The surface this binder covers is a compact patch on a TRASH domain-containing protein from unclassified Chloroflexota. A short helix supplies alanine, leucine and histidine side chains, with an aspartate just past its end. Beside it lie cysteine-bearing loops, a valine and a strand carrying a methionine. An 80-residue minibinder lays its first two helices across this patch.

The target sequence, which may be one domain of the full protein: MKRKSAARLVTDPVCKMELHADEAAATLKFNGRQYYFCHTACLHLFEADPLAYVDDTQSEGKGRSRVANG

The starting binder: SLMRQIRVARTHRDILREFARNGSPQARRIIRAIIRALRRQGLNDAARRIARLLRENRELPRSVFEEMIRVLEETLARLN

Backbone model:
């Protein structure tokens, strides 16, 4: 059986790429919220001006499903 | 604002410098994000010039990144 990620779908707030949270190349917690990035360059852009990106995305990642405990 | 325009142009120039040195398979997608950020700050000439470079080049060799960097260096010079 393929190992399948149960991680939720999130959107990189910088490049707007959709990715599963466990596929993120980098992550950052900012102002109490977890952000996921497809590339470390997107993390760097976010770090340089987080307020430009924070009101824009990641809403699809909250509250949907949980990883099933096995 | 002028300070946000300078910060945005400088940050994106620095990211493009990293791509010129190291490359990236996501470079095209990230450059599209850069273009959107420049437009959001009203730096439309810079955004148009970078979008043209992205469109005209199937591959992004170092020389194309250097041209994009030059666009942002010229933009920074005008903002000062």
């Amino acid at each position: 059986m393929k190992r399948k990620s149960a991680a939720r779908l999130v959107t990189d707030p910088v490049c707007k790429m959709e990715l599963h949270a466990d596929e993120a190349a980098a992550t950052l917690k900012f102002n109490g919220r977890q952000y996921y990035f497809c590339h470390t360059a997107c993390l760097h852009l976010f770090e340089a001006d987080p307020l430009a990106y924070v009101d824009d995305t990641q809403s699809e990642g909250k509250g949907r499903s949980r990883v099933a405990n096995g | 604002s002028l300070m946000r325009q300078i910060r945005v142009a400088r940050t994106h120039r620095d990211i493009l410098r990293e791509f010129a040195r190291n490359g990236s398979p996501q470079a095209r997608r990230i450059i599209r994000a850069i273009i959107r950020a420049l437009r959001r700050q009203g730096l439309n000439d810079a955004a148009r010039r970078i979008a043209r470079l992205l469109r005209e080049n199937r591959e992004l060799p170092r020389s194309v990144f250097e041209e994009m960097i030059r666009v942002l260096e010229e933009t920074l010079a005008r903002l000062n």

Every structure and every effect on binding described here comes from computation, not experiment.

At the outset, the binder's first helix sets H12, I15 and F19 against the target helix, among them reaching target A41, H44 and L45, while binder R4 forms a salt bridge with target D49. On the second helix, Q26 meets target C38, R29 lies along target C15 and M17, and I30 sits against target H39, A41 and C42. Binder A33 and I34 cover target V14 and L45, respectively.

All edits are to the binder. Each variant is built on, and compared with, the best design so far, called the baseline.

## The loop at position 23

What does G23P do in the loop joining the binder's first two helices?

Result: The variant is predicted to bind much more tightly, and it becomes the baseline.

Neither glycine nor proline holds a lasting contact with the target, but the interface shifts. Binder R7 now rests on target A48, R4 lies closer against target D49, and R29 gains a hydrogen bond to the backbone of target C15. Binder I15 lets go of target H44, and F19 of target A41. Glycine allows many backbone shapes and proline few, so a plausible explanation is that a stiffer loop holds the helices in a favorable arrangement.

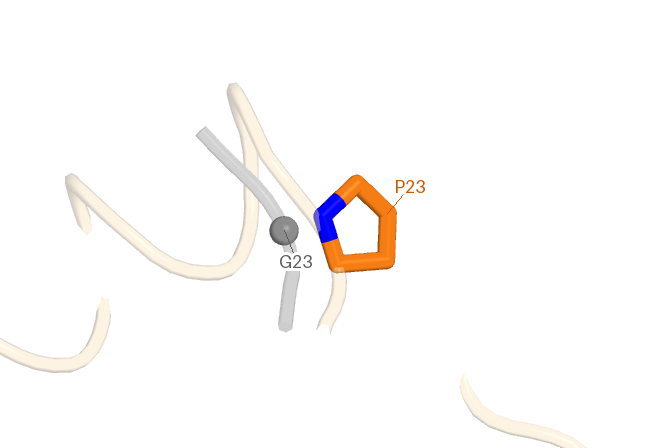
G23P, with no target residue near enough to draw; close-ups show the old side chain in gray, the new one in orange and target residues in blue. The close-ups each come from a single predicted structure, whose polar contacts are dashed; the discussion ignores those that don't recur across predictions.

## A hydroxyl at position 19

How does the first helix respond to F19Y, which adds a hydroxyl to the ring?

Result: Predicted binding is sharply reduced, and the baseline keeps F19.

The phenylalanine lies against target H39, whereas the tyrosine variant cannot be placed reliably on the target. The hydroxyl may lack room or a hydrogen-bonding partner, though without a dependable structure that remains a guess.

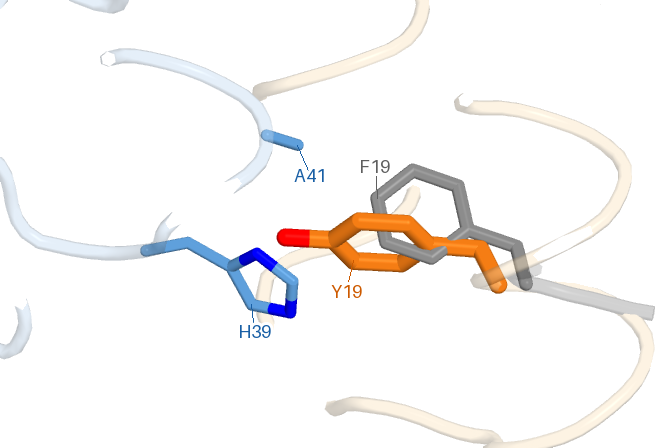
F19Y near target H39 and A41, with the variant overlaid on the earlier design's pose.

## Positions 4 and 30

What happens with R4Y in the first helix and I30L in the second?

Result: The pair ranks far lower and is not kept.

Tyrosine gives up the salt bridge to target D49 and finds no replacement. Leucine branches farther from the backbone than isoleucine, and here it keeps target A41 but trades H39 and C42 for L45. Binder R7 also loses target A48, and T11 loses target H44. New contacts, including a hydrogen bond from binder E18 to target T40, evidently do not compensate. Either edit could be responsible.

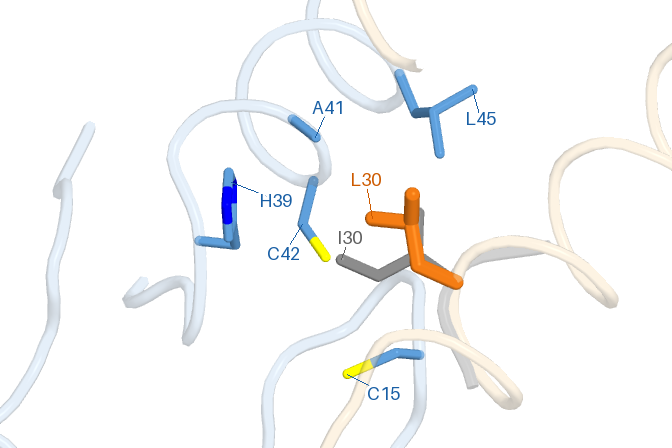
I30L among target C15, H39, A41, C42 and L45.

## A charge at position 33

What follows when A33E puts a glutamate on the second helix, facing target V14?

Result: Predicted affinity is much lower, so alanine stays.

The glutamate still touches target V14 and also reaches C15. More contact need not help: a carboxylate pressed against these largely nonpolar residues probably sheds water without gaining a positive partner, a cost alanine never pays.

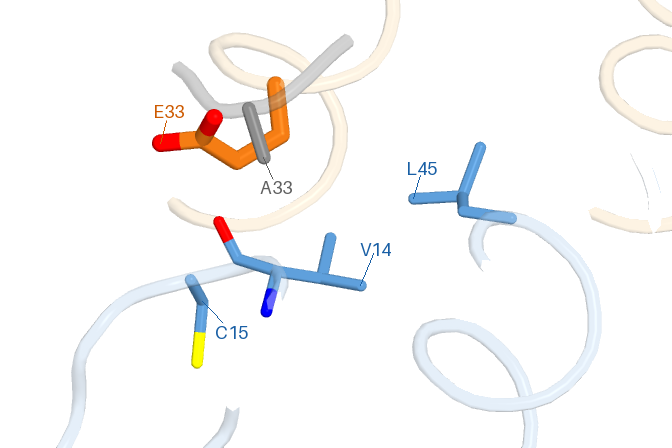
A33E beside target V14, C15 and L45.

## Positions 15 and 30

How does the binder fare with I15F and I30T, one on each contact helix?

Result: This variant ranks much worse, and both isoleucines remain.

In the baseline, I15 covers target A41 and L45, while I30 meets the same A41 along with H39 and C42. The variant has no trustworthy bound arrangement. A ring might crowd this shared spot, and threonine might leave it underfilled and too polar, but the two effects cannot be separated.

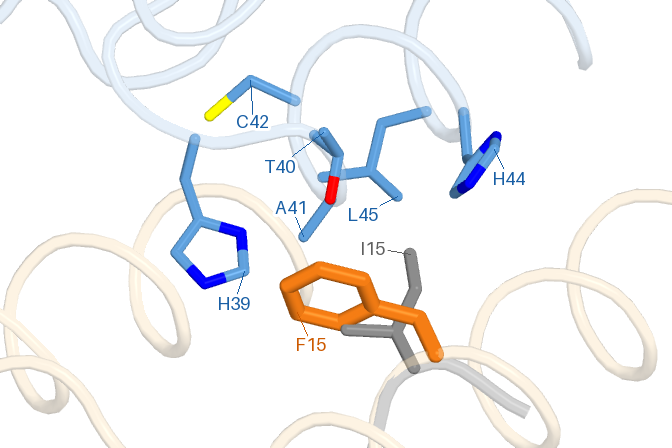
I15F near target H39, T40, A41, C42, H44 and L45, with the variant superposed on the earlier design's pose.

## Rings at positions 26 and 33

What do two aromatic edits, Q26W and A33F, do to the second helix?

Result: The binder is predicted to bind far more weakly, and neither edit is carried forward.

Q26 had rested on target C38 and A33 on target V14. With the rings in place, the model settles on no convincing complex. Alongside A33E, this suggests that position 33 has little spare room, although the tryptophan could also be to blame.

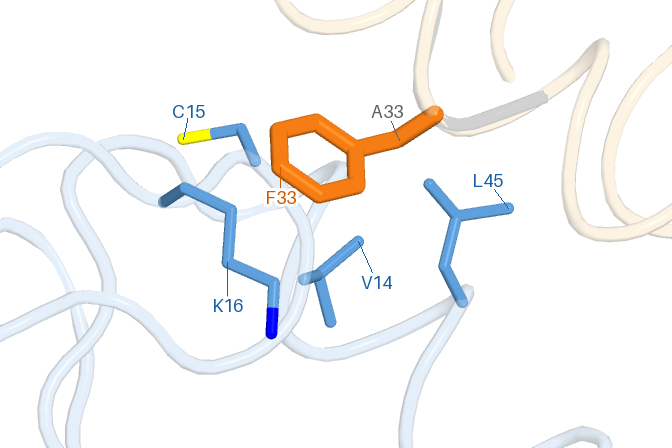
A33F near target V14, C15, K16 and L45, with the variant placed on the earlier design's pose.

## Positions 6 and 9

What is the effect of I6K and A9V, both early in the first helix?

Result: Predicted binding is greatly improved, and both edits join the baseline.

Neither position engages the target consistently, before or after, so the contacts do not explain the gain. Lysine may suit an exposed site better than isoleucine, or valine may help the binder's own helices fit together. The credit belongs to the pair.

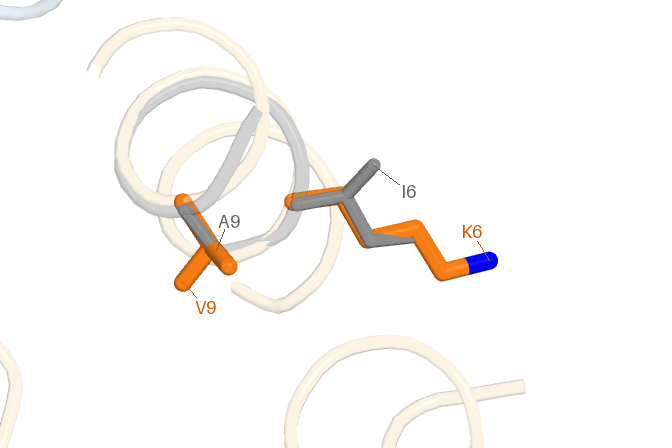
I6K and A9V, with no target residue close enough to be shown.

## Arginines 7 and 36

How does the design respond to R7Y in the first helix and R36D in the second?

Result: It ranks far worse, and the baseline retains both arginines.

Each arginine donates a hydrogen bond to the target backbone, R7 at A48 and R36 at V14. Tyrosine still lies against target A48 but loses the bond, and the short, negative aspartate falls out of contact. Binder R4 picks up a bond to the backbone of target A48, while T11 loses target H44. The lost bonds may contribute, as may the reversed charge at position 36.

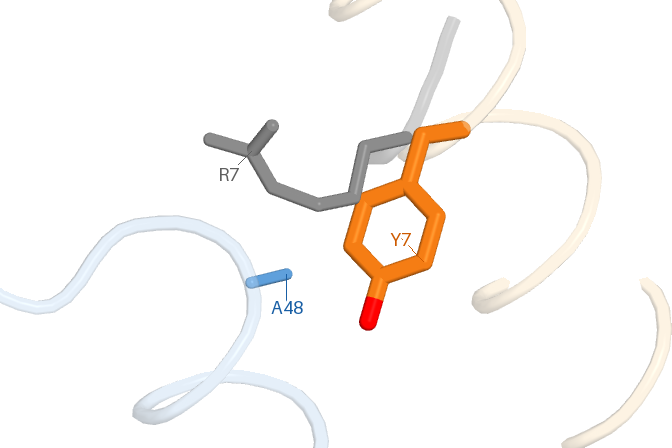
R7Y next to target A48.

## The loop at position 58

What does R58P do in a binder loop outside the interface?

Result: Predicted affinity is lower, and R58 is retained.

Neither residue has a regular partner on the target, so the contacts offer no explanation. Proline's restricted backbone may suit this loop less well than the one at position 23.

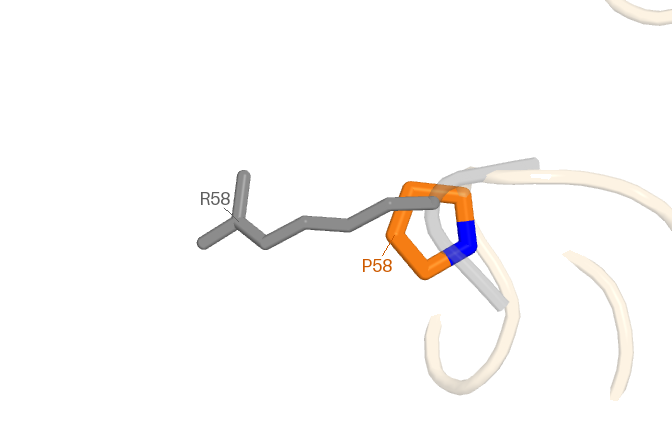
R58P, with no target residue within drawing range.

## A ring at position 40

What happens when R40F places a phenylalanine late in the second helix?

Result: The variant is predicted to bind more weakly and is set aside.

Arginine rests against target A52. Phenylalanine keeps that contact and adds target L51, while binder V8 reaches target D49. These additions do not account for the decline. Perhaps a flexible, positive side chain is better suited to a rim close to the negative target D49.

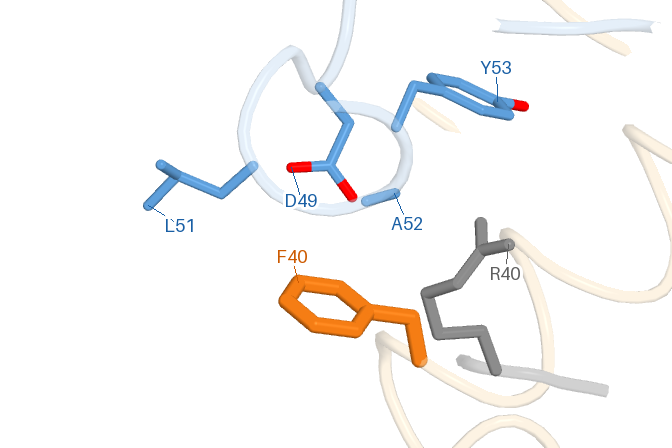
R40F with target D49, L51, A52 and Y53.

## Positions 29 and 37

What comes of pairing R29Q with A37E along the second helix?

Result: Predicted binding is heavily reduced, leaving the baseline as it was.

R29 spans target C15 and M17 and hydrogen-bonds to the C15 backbone. The shorter glutamine keeps only M17. At position 37, alanine's faint contact with target Y53 gives way to an equally faint one between glutamate and target K16, with no salt bridge. Lost reach and a poorly paired charge are both possible causes.

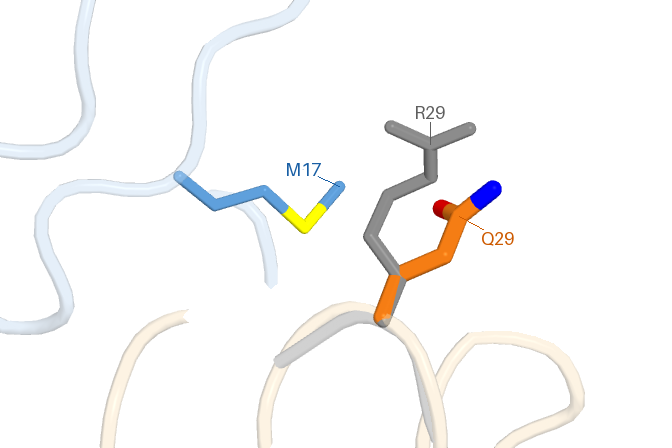
R29Q beside target M17, with the old binder overlaid on the new pose.

## Positions 26 and 29

How do the nonpolar edits Q26F and R29M affect the start of the second helix?

Result: The combination ranks much lower and is dropped.

Phenylalanine makes fuller contact with target M17 and H39, which glutamine only grazed. Methionine preserves the contacts with target C15 and M17 but cannot donate arginine's hydrogen bond. Both variants lacking R29 fare poorly, which hints that its charge or polar tip matters, but each carries a second edit.

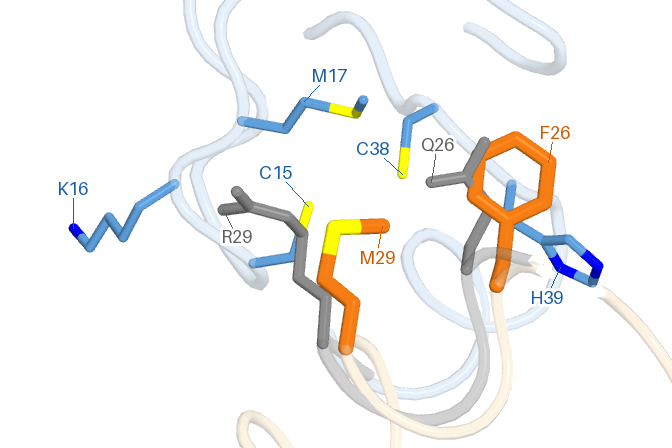
R29M and Q26F near target C15, K16, M17, C38 and H39.

## Tryptophan at position 11

What does T11W do where the first helix crosses the target helix?

Result: Predicted affinity falls steeply, so T11 stays.

Threonine nestles among target H44, L45 and A48. With tryptophan, no credible docking emerges. The likely reason is size, since the helices approach closely enough for a small side chain to touch all three residues.

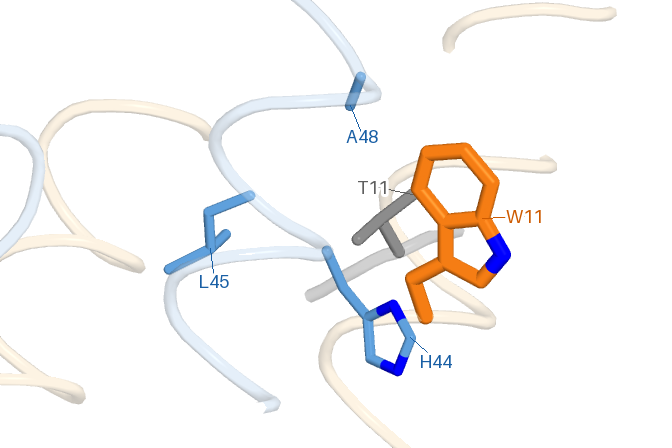
T11W at target H44, L45 and A48.

## Isoleucine at position 12

And what of H12I, at the next position along the first helix?

Result: This variant ranks higher and becomes the new baseline.

Histidine sat against target L45, while isoleucine only brushes it, and binder V8 gains a contact with target A48. Removing a polar ring from beside a leucine may let the helix settle more comfortably, even though position 12 itself now touches less.

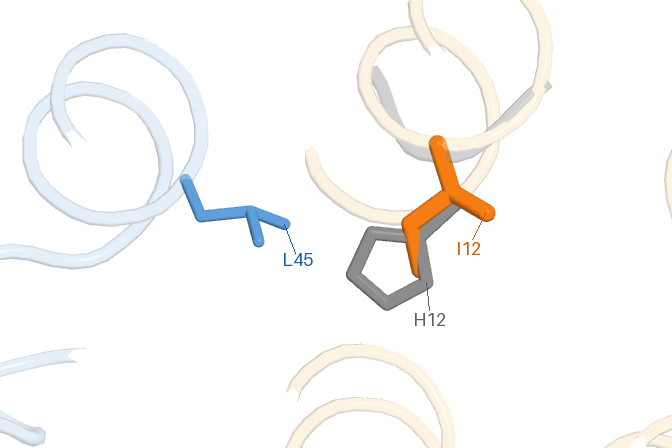
H12I alongside target L45.

## Positions 26 and 36

What is the effect of Q26N and R36M, both on the second helix?

Result: Predicted binding is essentially unchanged, and the baseline stands.

Glutamine skims target M17, C38 and H39, and asparagine skims just the first two. Methionine gives up the hydrogen bond to the backbone of target V14. That bond therefore looks dispensable, at least in this pairing, and its loss alone is unlikely to explain the earlier result for R7Y with R36D.

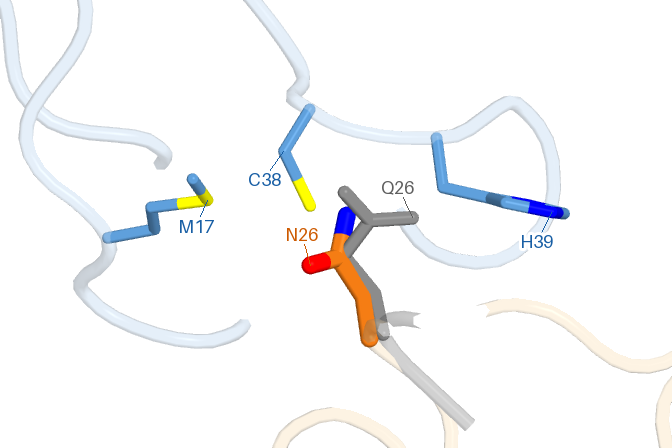
Q26N near target M17, C38 and H39.

## Smaller residues at positions 12 and 31

How does the binder respond when I12A and I31V trim one side chain on each contact helix?

Result: The variant ranks about level with the baseline and is not adopted.

Alanine loses the light touch on target L45, and position 31 stays clear of the target. Binder Q26 moves against target H39, while R29 loses its bond to the backbone of target C15, so that bond may not be essential either. Alanine's showing suggests that H12I helps mainly by removing histidine.

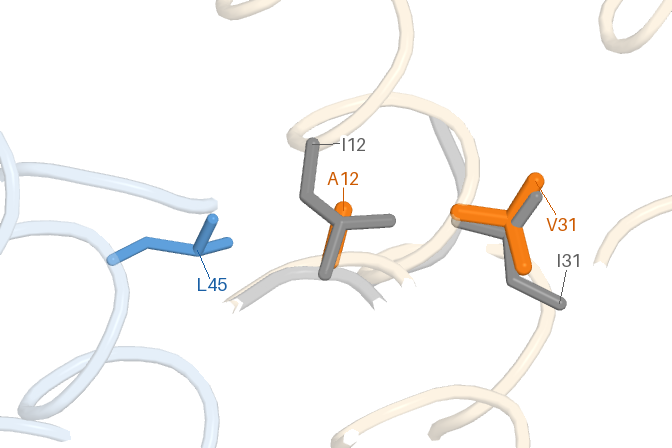
I12A and I31V, with target L45 shown.

## Positions 34 and 41

What follows from I34L and Q41F in the second helix?

Result: The design is predicted to bind more weakly, so both edits are left behind.

Leucine only just reaches target L45, which isoleucine covered well. Phenylalanine sits against target D49 but cannot supply glutamine's hydrogen bond to it. Binder T11 and I15 also lose target L45, although A37 gains it, and R29 loses its backbone bond. A looser fit around the target leucine and a nonpolar ring beside a carboxylate could each contribute.

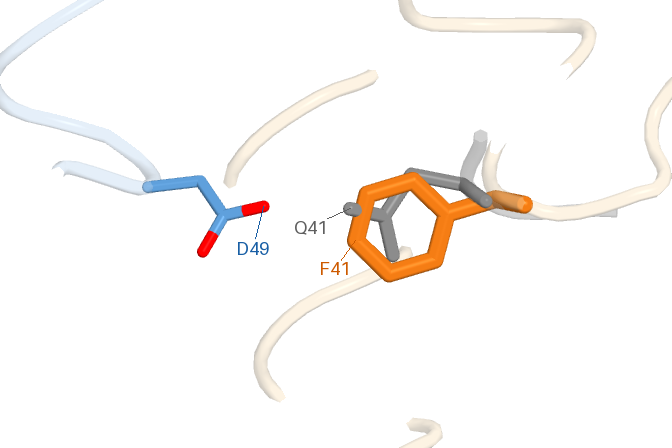
Q41F next to target D49.

## Valine at position 15

What does I15V, which removes a single carbon, do in the first helix?

Result: Predicted affinity stays about the same, and the baseline keeps I15.

Valine holds on to target A41 but no longer reaches L45, while binder Q26 gains contact with target M17. This position appears to tolerate a slightly smaller branched side chain.

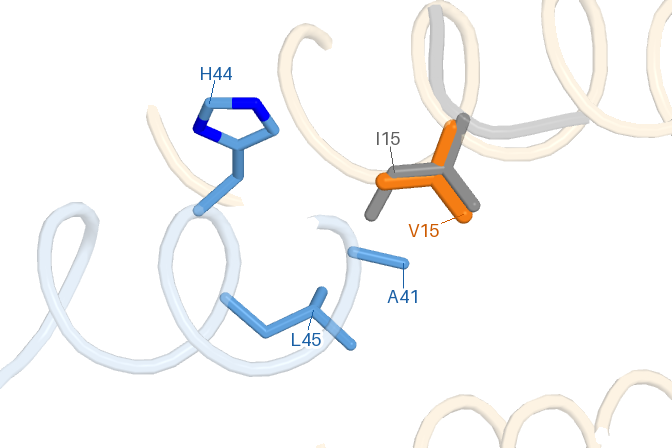
I15V with target A41, H44 and L45.

## The best design

The best design carries I6K, A9V, H12I and G23P. It ranks far better than the starting binder, and its interface is modelled with confidence.

Its sequence: SLMRQKRVVRTIRDILREFARNPSPQARRIIRAIIRALRRQGLNDAARRIARLLRENRELPRSVFEEMIRVLEETLARLN

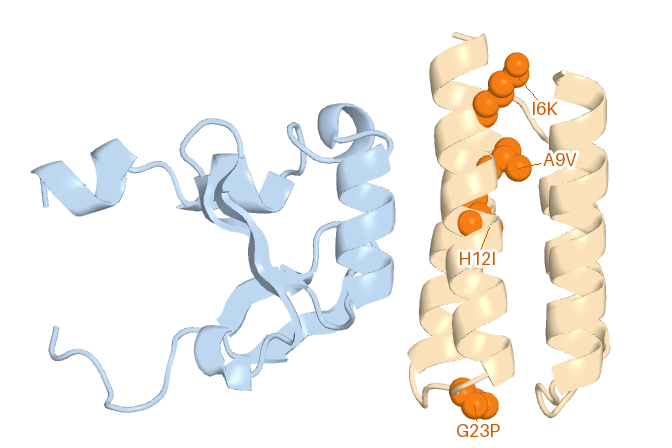
The final complex, with the target in pale blue, the binder in pale orange and the side chains that differ from the start as orange spheres.

## What this target wants

The predictions favor a close-fitting, mostly nonpolar center built from modest side chains. Binder T11, I15, I30 and I34 cover the target helix around A41 and L45, with F19 against target H39 and A33 against target V14 and C15. Positions 11 and 33 appear to need small residues, position 19 prefers phenylalanine to tyrosine, and position 15 accepts isoleucine or valine. Isoleucine is the safer choice at 30 and 34, though both were edited only in pairs. Position 12 does well with a nonpolar residue in place of histidine.

At the rim, the predictions favor polar side chains with reach: R4 and Q41 by target D49, R7 at target A48, R29 along target C15 and M17, and R40 at target A52. Only R40 was tested alone, and the bond from binder R36 seems optional. Away from the contacts, proline at 23 and the K6 and V9 pair bring the large predicted gains.

The changes to avoid, by these predictions, are new aromatic bulk at the interface, negative charge facing target V14 and C15, and proline at position 58.